Q: The target is a Chromatiales solute-binding protein family 3/N-terminal domain-containing protein.

Target sequence: MKLWKVQVVTLLAWFCGISAVQADVKVYDLKFVLYYPQVPPYMYQDAKTQKVVGLVPEVLQDFFQQQNIRVHYVSDNRTRAEHRLYQGEVDAILLAKEWTQHPDQLLFSEPLLQHQDYLFARQPLAAQGKLADWVKGKAICTRQYYVYEVLTPFFQTNDTARVDSSSELTQLKMLLNGRCDFAFMNEHVANWLLHHHFPDQQLYRSAKGFGAVGLTVAFHPRWKPQLAAFNQYLREQQQQGTIAQWLKFYVTKSSEQ

Starting minibinder: MTDEEVREIGQQYIEKVKEMIKNGDSEEAIEKLKDEGFDFLIKRAKEHEEVVEELMMELDALS

The two are predicted to dock like this:
């Protein structure tokens, strides 16, 4: 009978158990990508505090803090961020499934919001009409290197001129200066830019948006245990109007706040 | 480093990548140089936001 060997194993287990009681609390880390270019009001770095702020950090902090998970932000561009996510070098990014190269390799949350683009103009647009009725014979300020599927037929037939710029801020500058008839961009990005860079200017949005997709958190598959709880949290925040409230707050938030 | 210094170095990465594409260099070698350019730009993103965003979009578009 090997009772002394059993006692040694029991002591080691007891000693390990005592160490676990006295050890530091294990904190899980989640590496979330901060994109460059940044995407205010969704996710951006506050110029004064240097904190990563916006709708997405608000959601992440509120949910993951309750899970004893610390969110860390790492910077990259969208293309490398997606590649790093497949490799598990980062844990999550802001993404729409429709924009993903290999959506079958990732876990997607329920949407935080619908993302869509609008026409912006210096004058009110007709309340009714088709895209063709508004853009034929016009120039549209766009972002260089972006593909605009809904506008592509008009650009290809020379019905509509494409006027590229390097940023959404420059798209709005060109629109305000008369370099184009419209700027085509996301409504929340446009409203954020107008509030912060052109507070005394007024632009008019088309009544209809285009290219709607659900904007989600995309996770590496190792986060599957948290996905159901995260989705339940999102549904609750949507039902309470909290997501819309946070979005409105960040659209108008000054850098001092 | 100044915005103009960041722009100059970032543009050197872009021009070298363009040259490699024109010369028919391997996709692996092109990708490696693009990654070096991205790492340079990301490191400077906080202090040089507008310059870095412009150059990063241009570099990303090269293929």

All structures here, and all verdicts on whether a mutation helps, harms or spares binding, are computed rather than measured.

What does the binder mutation I42L do?

A: It is predicted to leave binding about the same. In the binder's second helix, leucine lies against the target's Tyr36, Ser75 and Asp76, just as the similarly sized isoleucine does. The parent sequence keeps Ile42.

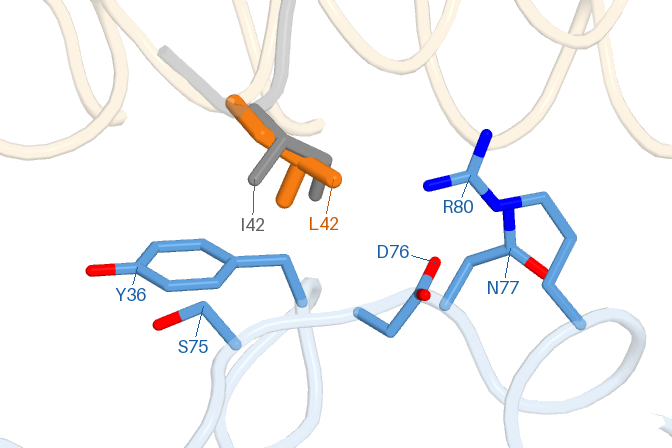
I42L near target Tyr36, Ser75 and Asp76, with the old side chain gray, the new one orange and target residues blue. Each close-up shows one of several predicted models, with close polar atoms joined by dashes; the text follows the consensus of the predictions, so the two can differ.

Q: What about K46L/E54W?

A: This mutant is predicted to weaken binding and is dropped. In the parent sequence, loop residue Lys46 rests on the target's Gln45, and Glu54, in the third helix, meets the target's Ser166. Hydrophobic replacements may suit these polar partners poorly, but the mutant has no reliable docked position to inspect.

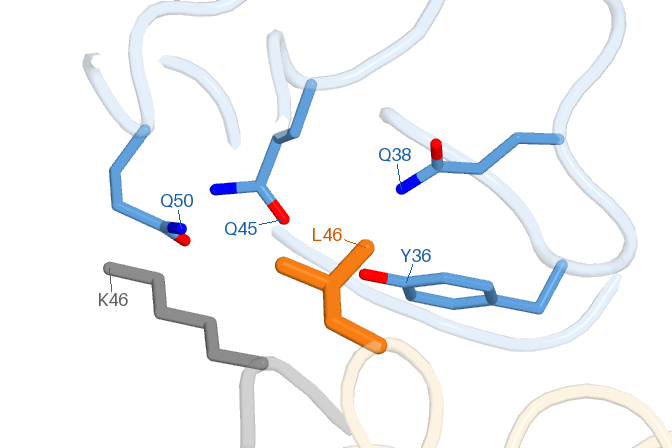
K46L near target Gln45 and Gln50.

Q: And A45I/E53A?

A: The pair is predicted to weaken binding, so the parent sequence stands. The binder's Ala45 sits against target Tyr36, while Glu53 lies on target Pro37 and hydrogen-bonds to the Gln38 backbone. The mutant's placement is uncertain, but alanine cannot make that bond, and isoleucine may crowd the tyrosine.

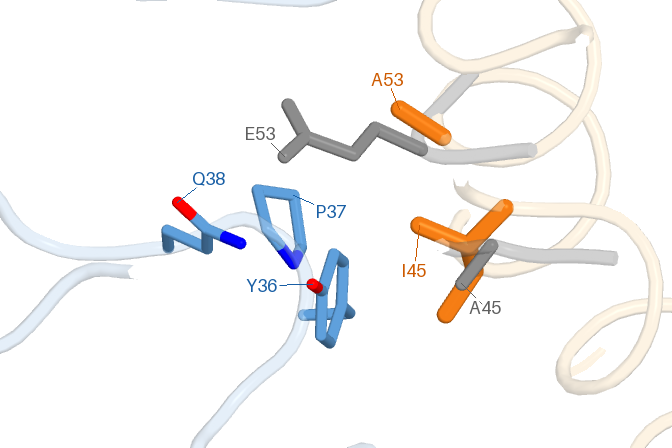
A45I/E53A near target Tyr36, Pro37 and Gln38.

Q: How does K46P/E49I fare?

A: It is predicted to strengthen binding greatly and becomes the parent sequence. Early in the binder's third helix, Glu49 only grazes target Gln38, whereas Ile49 settles against target Tyr36, whose ring suits a hydrophobic neighbor. Pro46 merely brushes the target's Gln45 and Gln50, so any benefit from it may come from stiffening the loop. The two contributions cannot be separated.

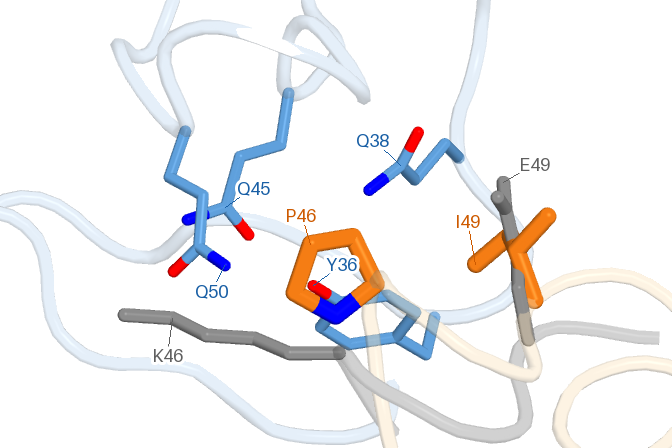
K46P/E49I near target Tyr36, Gln38, Gln45 and Gln50.

Q: What happens with P46Q?

A: Binding is predicted to weaken sharply, and Pro46 stays. The proline has little contact with the target, yet replacing it alone leaves no dependable model of the complex. That suggests its constrained backbone helps position the neighboring binder residues.

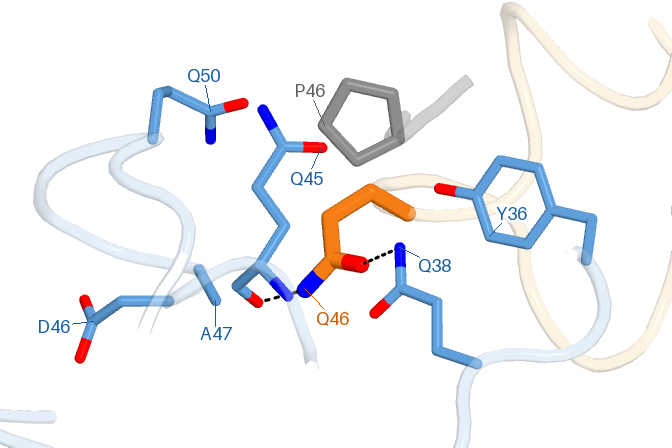
P46Q near target Gln45 and Gln50.

Q: What does M57L do?

A: Predicted binding hardly changes. From the binder's third helix, Met57 reaches the target's Pro37, Arg143, Tyr145 and Tyr146. The shorter leucine keeps only Arg143 and Tyr145, which may be the contacts that matter most. The parent sequence retains methionine.

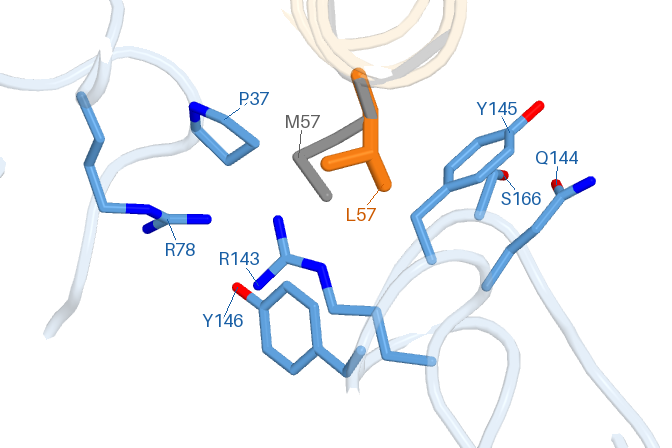
M57L near target Pro37, Arg143, Tyr145 and Tyr146.

Q: How about D39F/E58D?

A: The mutant is predicted to weaken binding severely and is set aside. The binder's Asp39, in the second helix, forms a salt bridge with target Arg80, and Glu58, in the third, leans on target Tyr145. No trustworthy arrangement emerges for the mutant, but phenylalanine cannot supply the charge for that bridge.

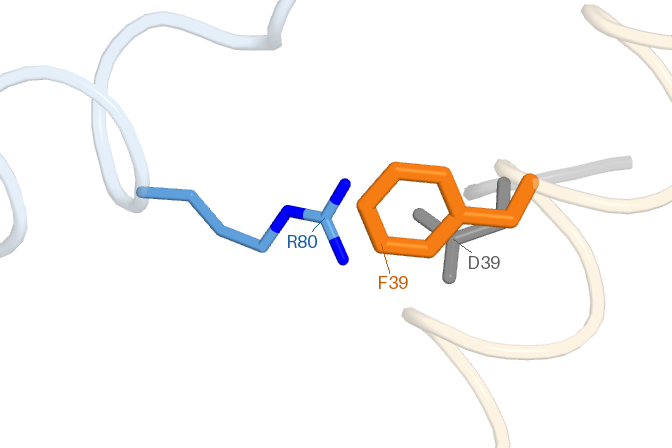
D39F beside target Arg80, with the mutant overlaid on the parent's pose.

Q: What does I42L do in the current parent sequence?

A: Here it is predicted to strengthen binding, and it is carried forward. In this background, Ile42 touches target Ser75 and Asp76 but no longer Tyr36. Leucine regains the tyrosine, although the binder's Met56 loses contact with it. Branching farther from the backbone may fit the current arrangement better, so a once-neutral mutation can matter after its neighbors change.

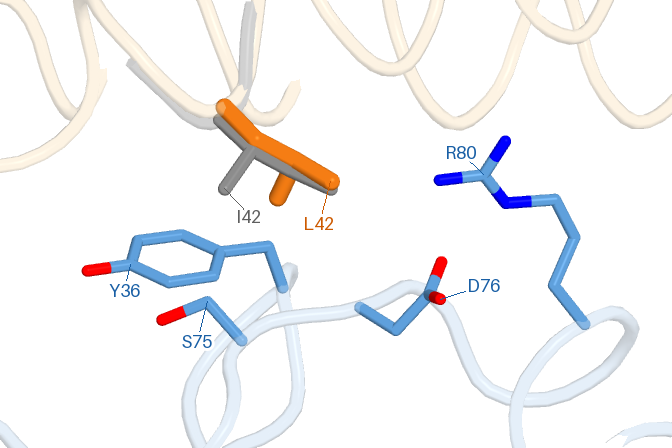
I42L near target Tyr36, Ser75 and Asp76.

Q: And D35P/F38L?

A: Together they are predicted to weaken binding greatly, and neither is kept. Both positions face target Arg80 from the binder's second helix, Asp35 forming a salt bridge and Phe38 lying against it. The mutant cannot be placed with confidence. Losing the charge, losing the ring or distorting the helix with proline could each be responsible.

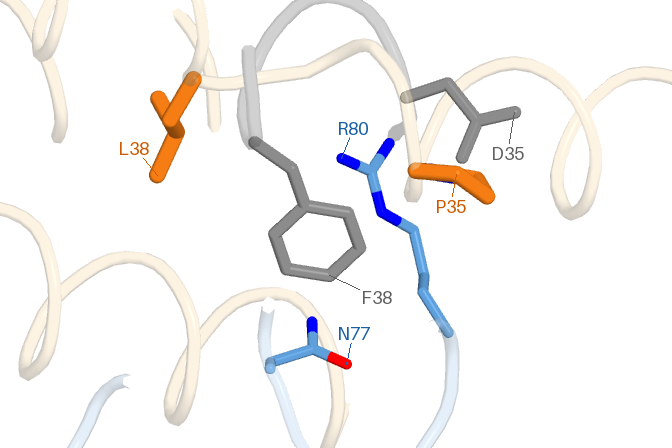
D35P/F38L near target Asn77 and Arg80, overlaid on the parent's pose.

Q: What comes of E47L/A61N?

A: This pair is predicted to weaken binding and is discarded. Binder loop position 47 has no consistent target contact with either side chain, and Asn61 rests on target Tyr145 as Ala61 does, so the contacts do not explain the decline.

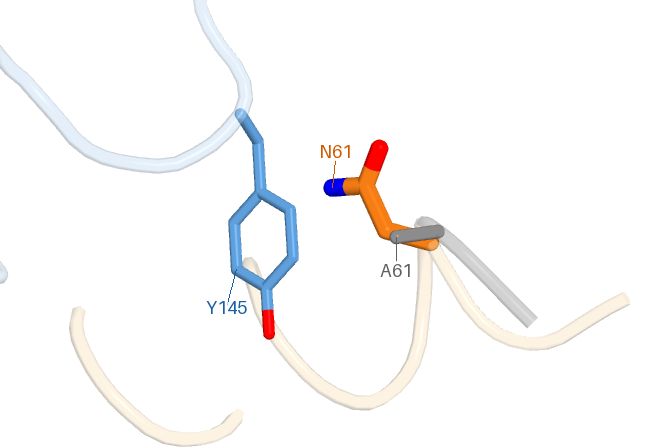
A61N beside target Tyr145.

Q: What about E53D/E54F?

A: Binding is predicted to weaken markedly, so both glutamates stay. The binder's Asp53 still touches target Pro37 but loses the hydrogen bond to the Gln38 backbone, probably because it is too short. Phe54 meets target Ser166 as Glu54 does. The missing bond is a plausible cause, though the phenylalanine may share the blame.

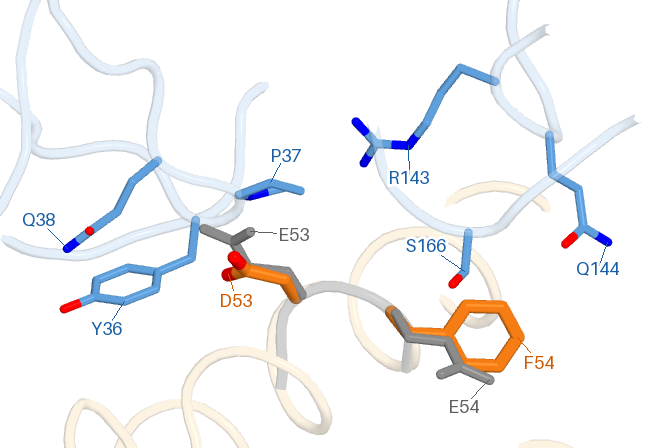
E53D/E54F near target Pro37, Gln38 and Ser166.

Q: How does A45M fare?

A: It is predicted to weaken binding a great deal, and Ala45 remains. Methionine still touches target Tyr36 from the binder's loop, but the binder's Ile49 loses that ring while Glu53 gains contact with it. The larger side chain seems to disrupt the hydrophobic fit around the tyrosine.

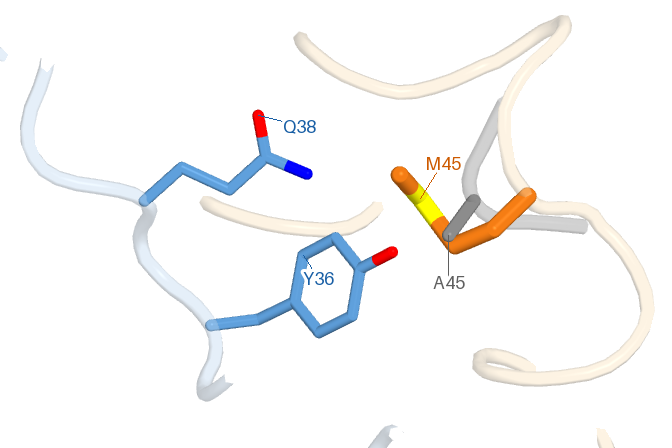
A45M near target Tyr36 and Gln38.

Q: And L42Y/E54Q?

A: The mutant is predicted to weaken binding substantially and is not retained. Tyrosine may be too bulky for the space Leu42 fills beside target Tyr36, Ser75 and Asp76, and glutamine removes the charge next to target Ser166. With no credible docked structure, both explanations are tentative.

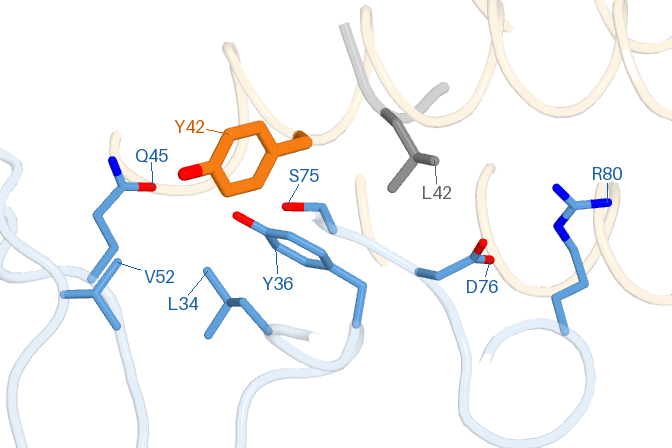
L42Y near target Tyr36, Ser75 and Asp76.

Q: What does F38L/D60N do?

A: It is predicted to weaken binding drastically, leaving the parent sequence in place. The binder's Phe38 offers target Arg80 an aromatic face, which leucine lacks. Asp60 hydrogen-bonds to target Thr79, and neutral asparagine may do so less well. The mutant's position is unresolved, and although both F38L mutants fare badly, neither isolates that mutation.

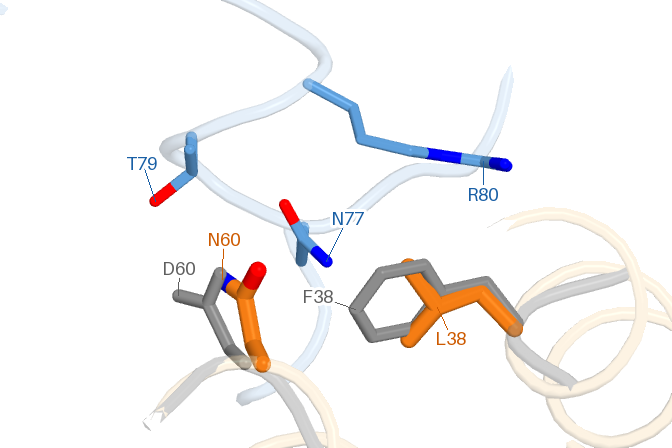
F38L/D60N near target Asn77, Thr79 and Arg80, overlaid on the parent's pose.

Q: How about V52T/E58Q?

A: Predicted binding weakens steeply, and the mutations are dropped. In the binder's third helix, Val52 just skims target Tyr36, while Glu58 lies against target Tyr145. Threonine adds polarity and glutamine removes a charge, but the complex is too uncertain to show which matters.

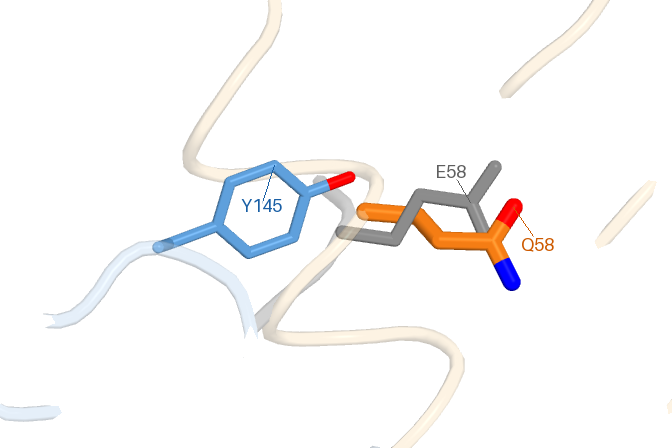
E58Q beside target Tyr145.

Q: What happens with E58D/D60E?

A: This mutant is predicted to strengthen binding and becomes the parent sequence. Where the binder's Glu58 simply rests on target Tyr145, Asp58 hydrogen-bonds to it. Glu60 keeps the bond Asp60 makes to target Thr79, adds a bond to its backbone, and lies against Asn77 and Thr79. The new lengths seem to place the carboxylates better, though neither earns sole credit. The result also points to D39F as the likelier problem in D39F/E58D.

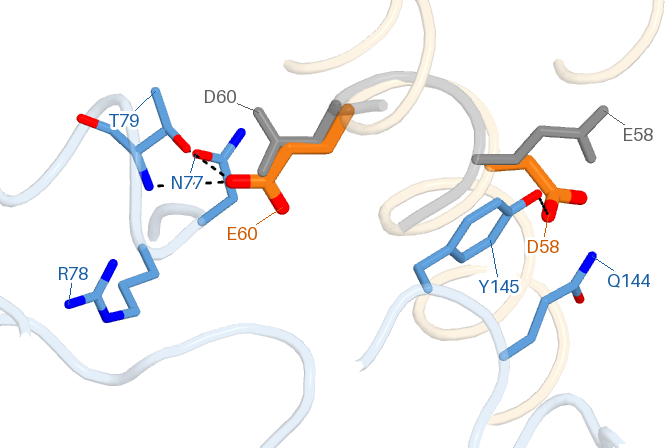
E58D/D60E near target Asn77, Thr79 and Tyr145.

Q: And I49L?

A: Binding is predicted to stay much the same. Either side chain at binder position 49 lies against target Tyr36 and Gln38, suggesting that hydrophobic bulk matters more here than branching. Ile49 is kept.

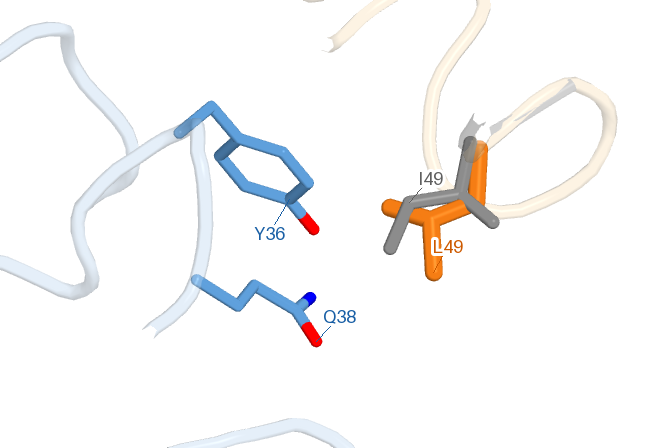
I49L near target Tyr36 and Gln38.

Q: Which design comes out best overall?

A: The one carrying I42L/K46P/E49I/E58D/D60E, which is predicted to bind far more strongly than the start, with a confidently modelled interface.

Final sequence: MTDEEVREIGQQYIEKVKEMIKNGDSEEAIEKLKDEGFDFLLKRAPEHIEVVEELMMDLEALS

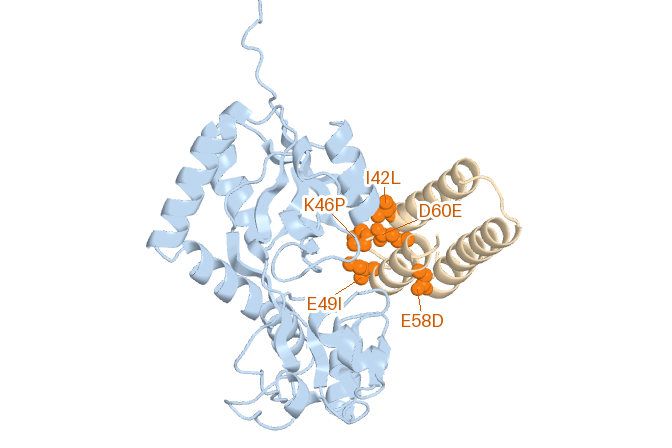
The whole final complex, with the target pale blue, the binder pale orange and side chains that differ from the start as orange spheres.

Q: What does this target want from a binder?

A: Around the target's Tyr36, the predictions favor closely fitted aliphatic side chains: binder Leu42, a small Ala45, and isoleucine or leucine at 49, with Pro46 in the loop. Methionine or leucine at binder position 57 covers the target's Arg143 and Tyr145.

Elsewhere they favor well-placed acids. The binder's Asp35 and Asp39 pair with target Arg80, with binder Phe38 alongside. Glu53 reaches the target's Gln38 backbone, Asp58 its Tyr145 and Glu60 its Thr79.

The predictions argue most directly against enlarging binder Ala45 or replacing Pro46. Less certainly, since the evidence comes from paired mutations, they disfavor an aromatic ring at 42, losing Phe38, shortening Glu53, replacing Glu54 beside target Ser166, and removing the charge from the acids at the interface.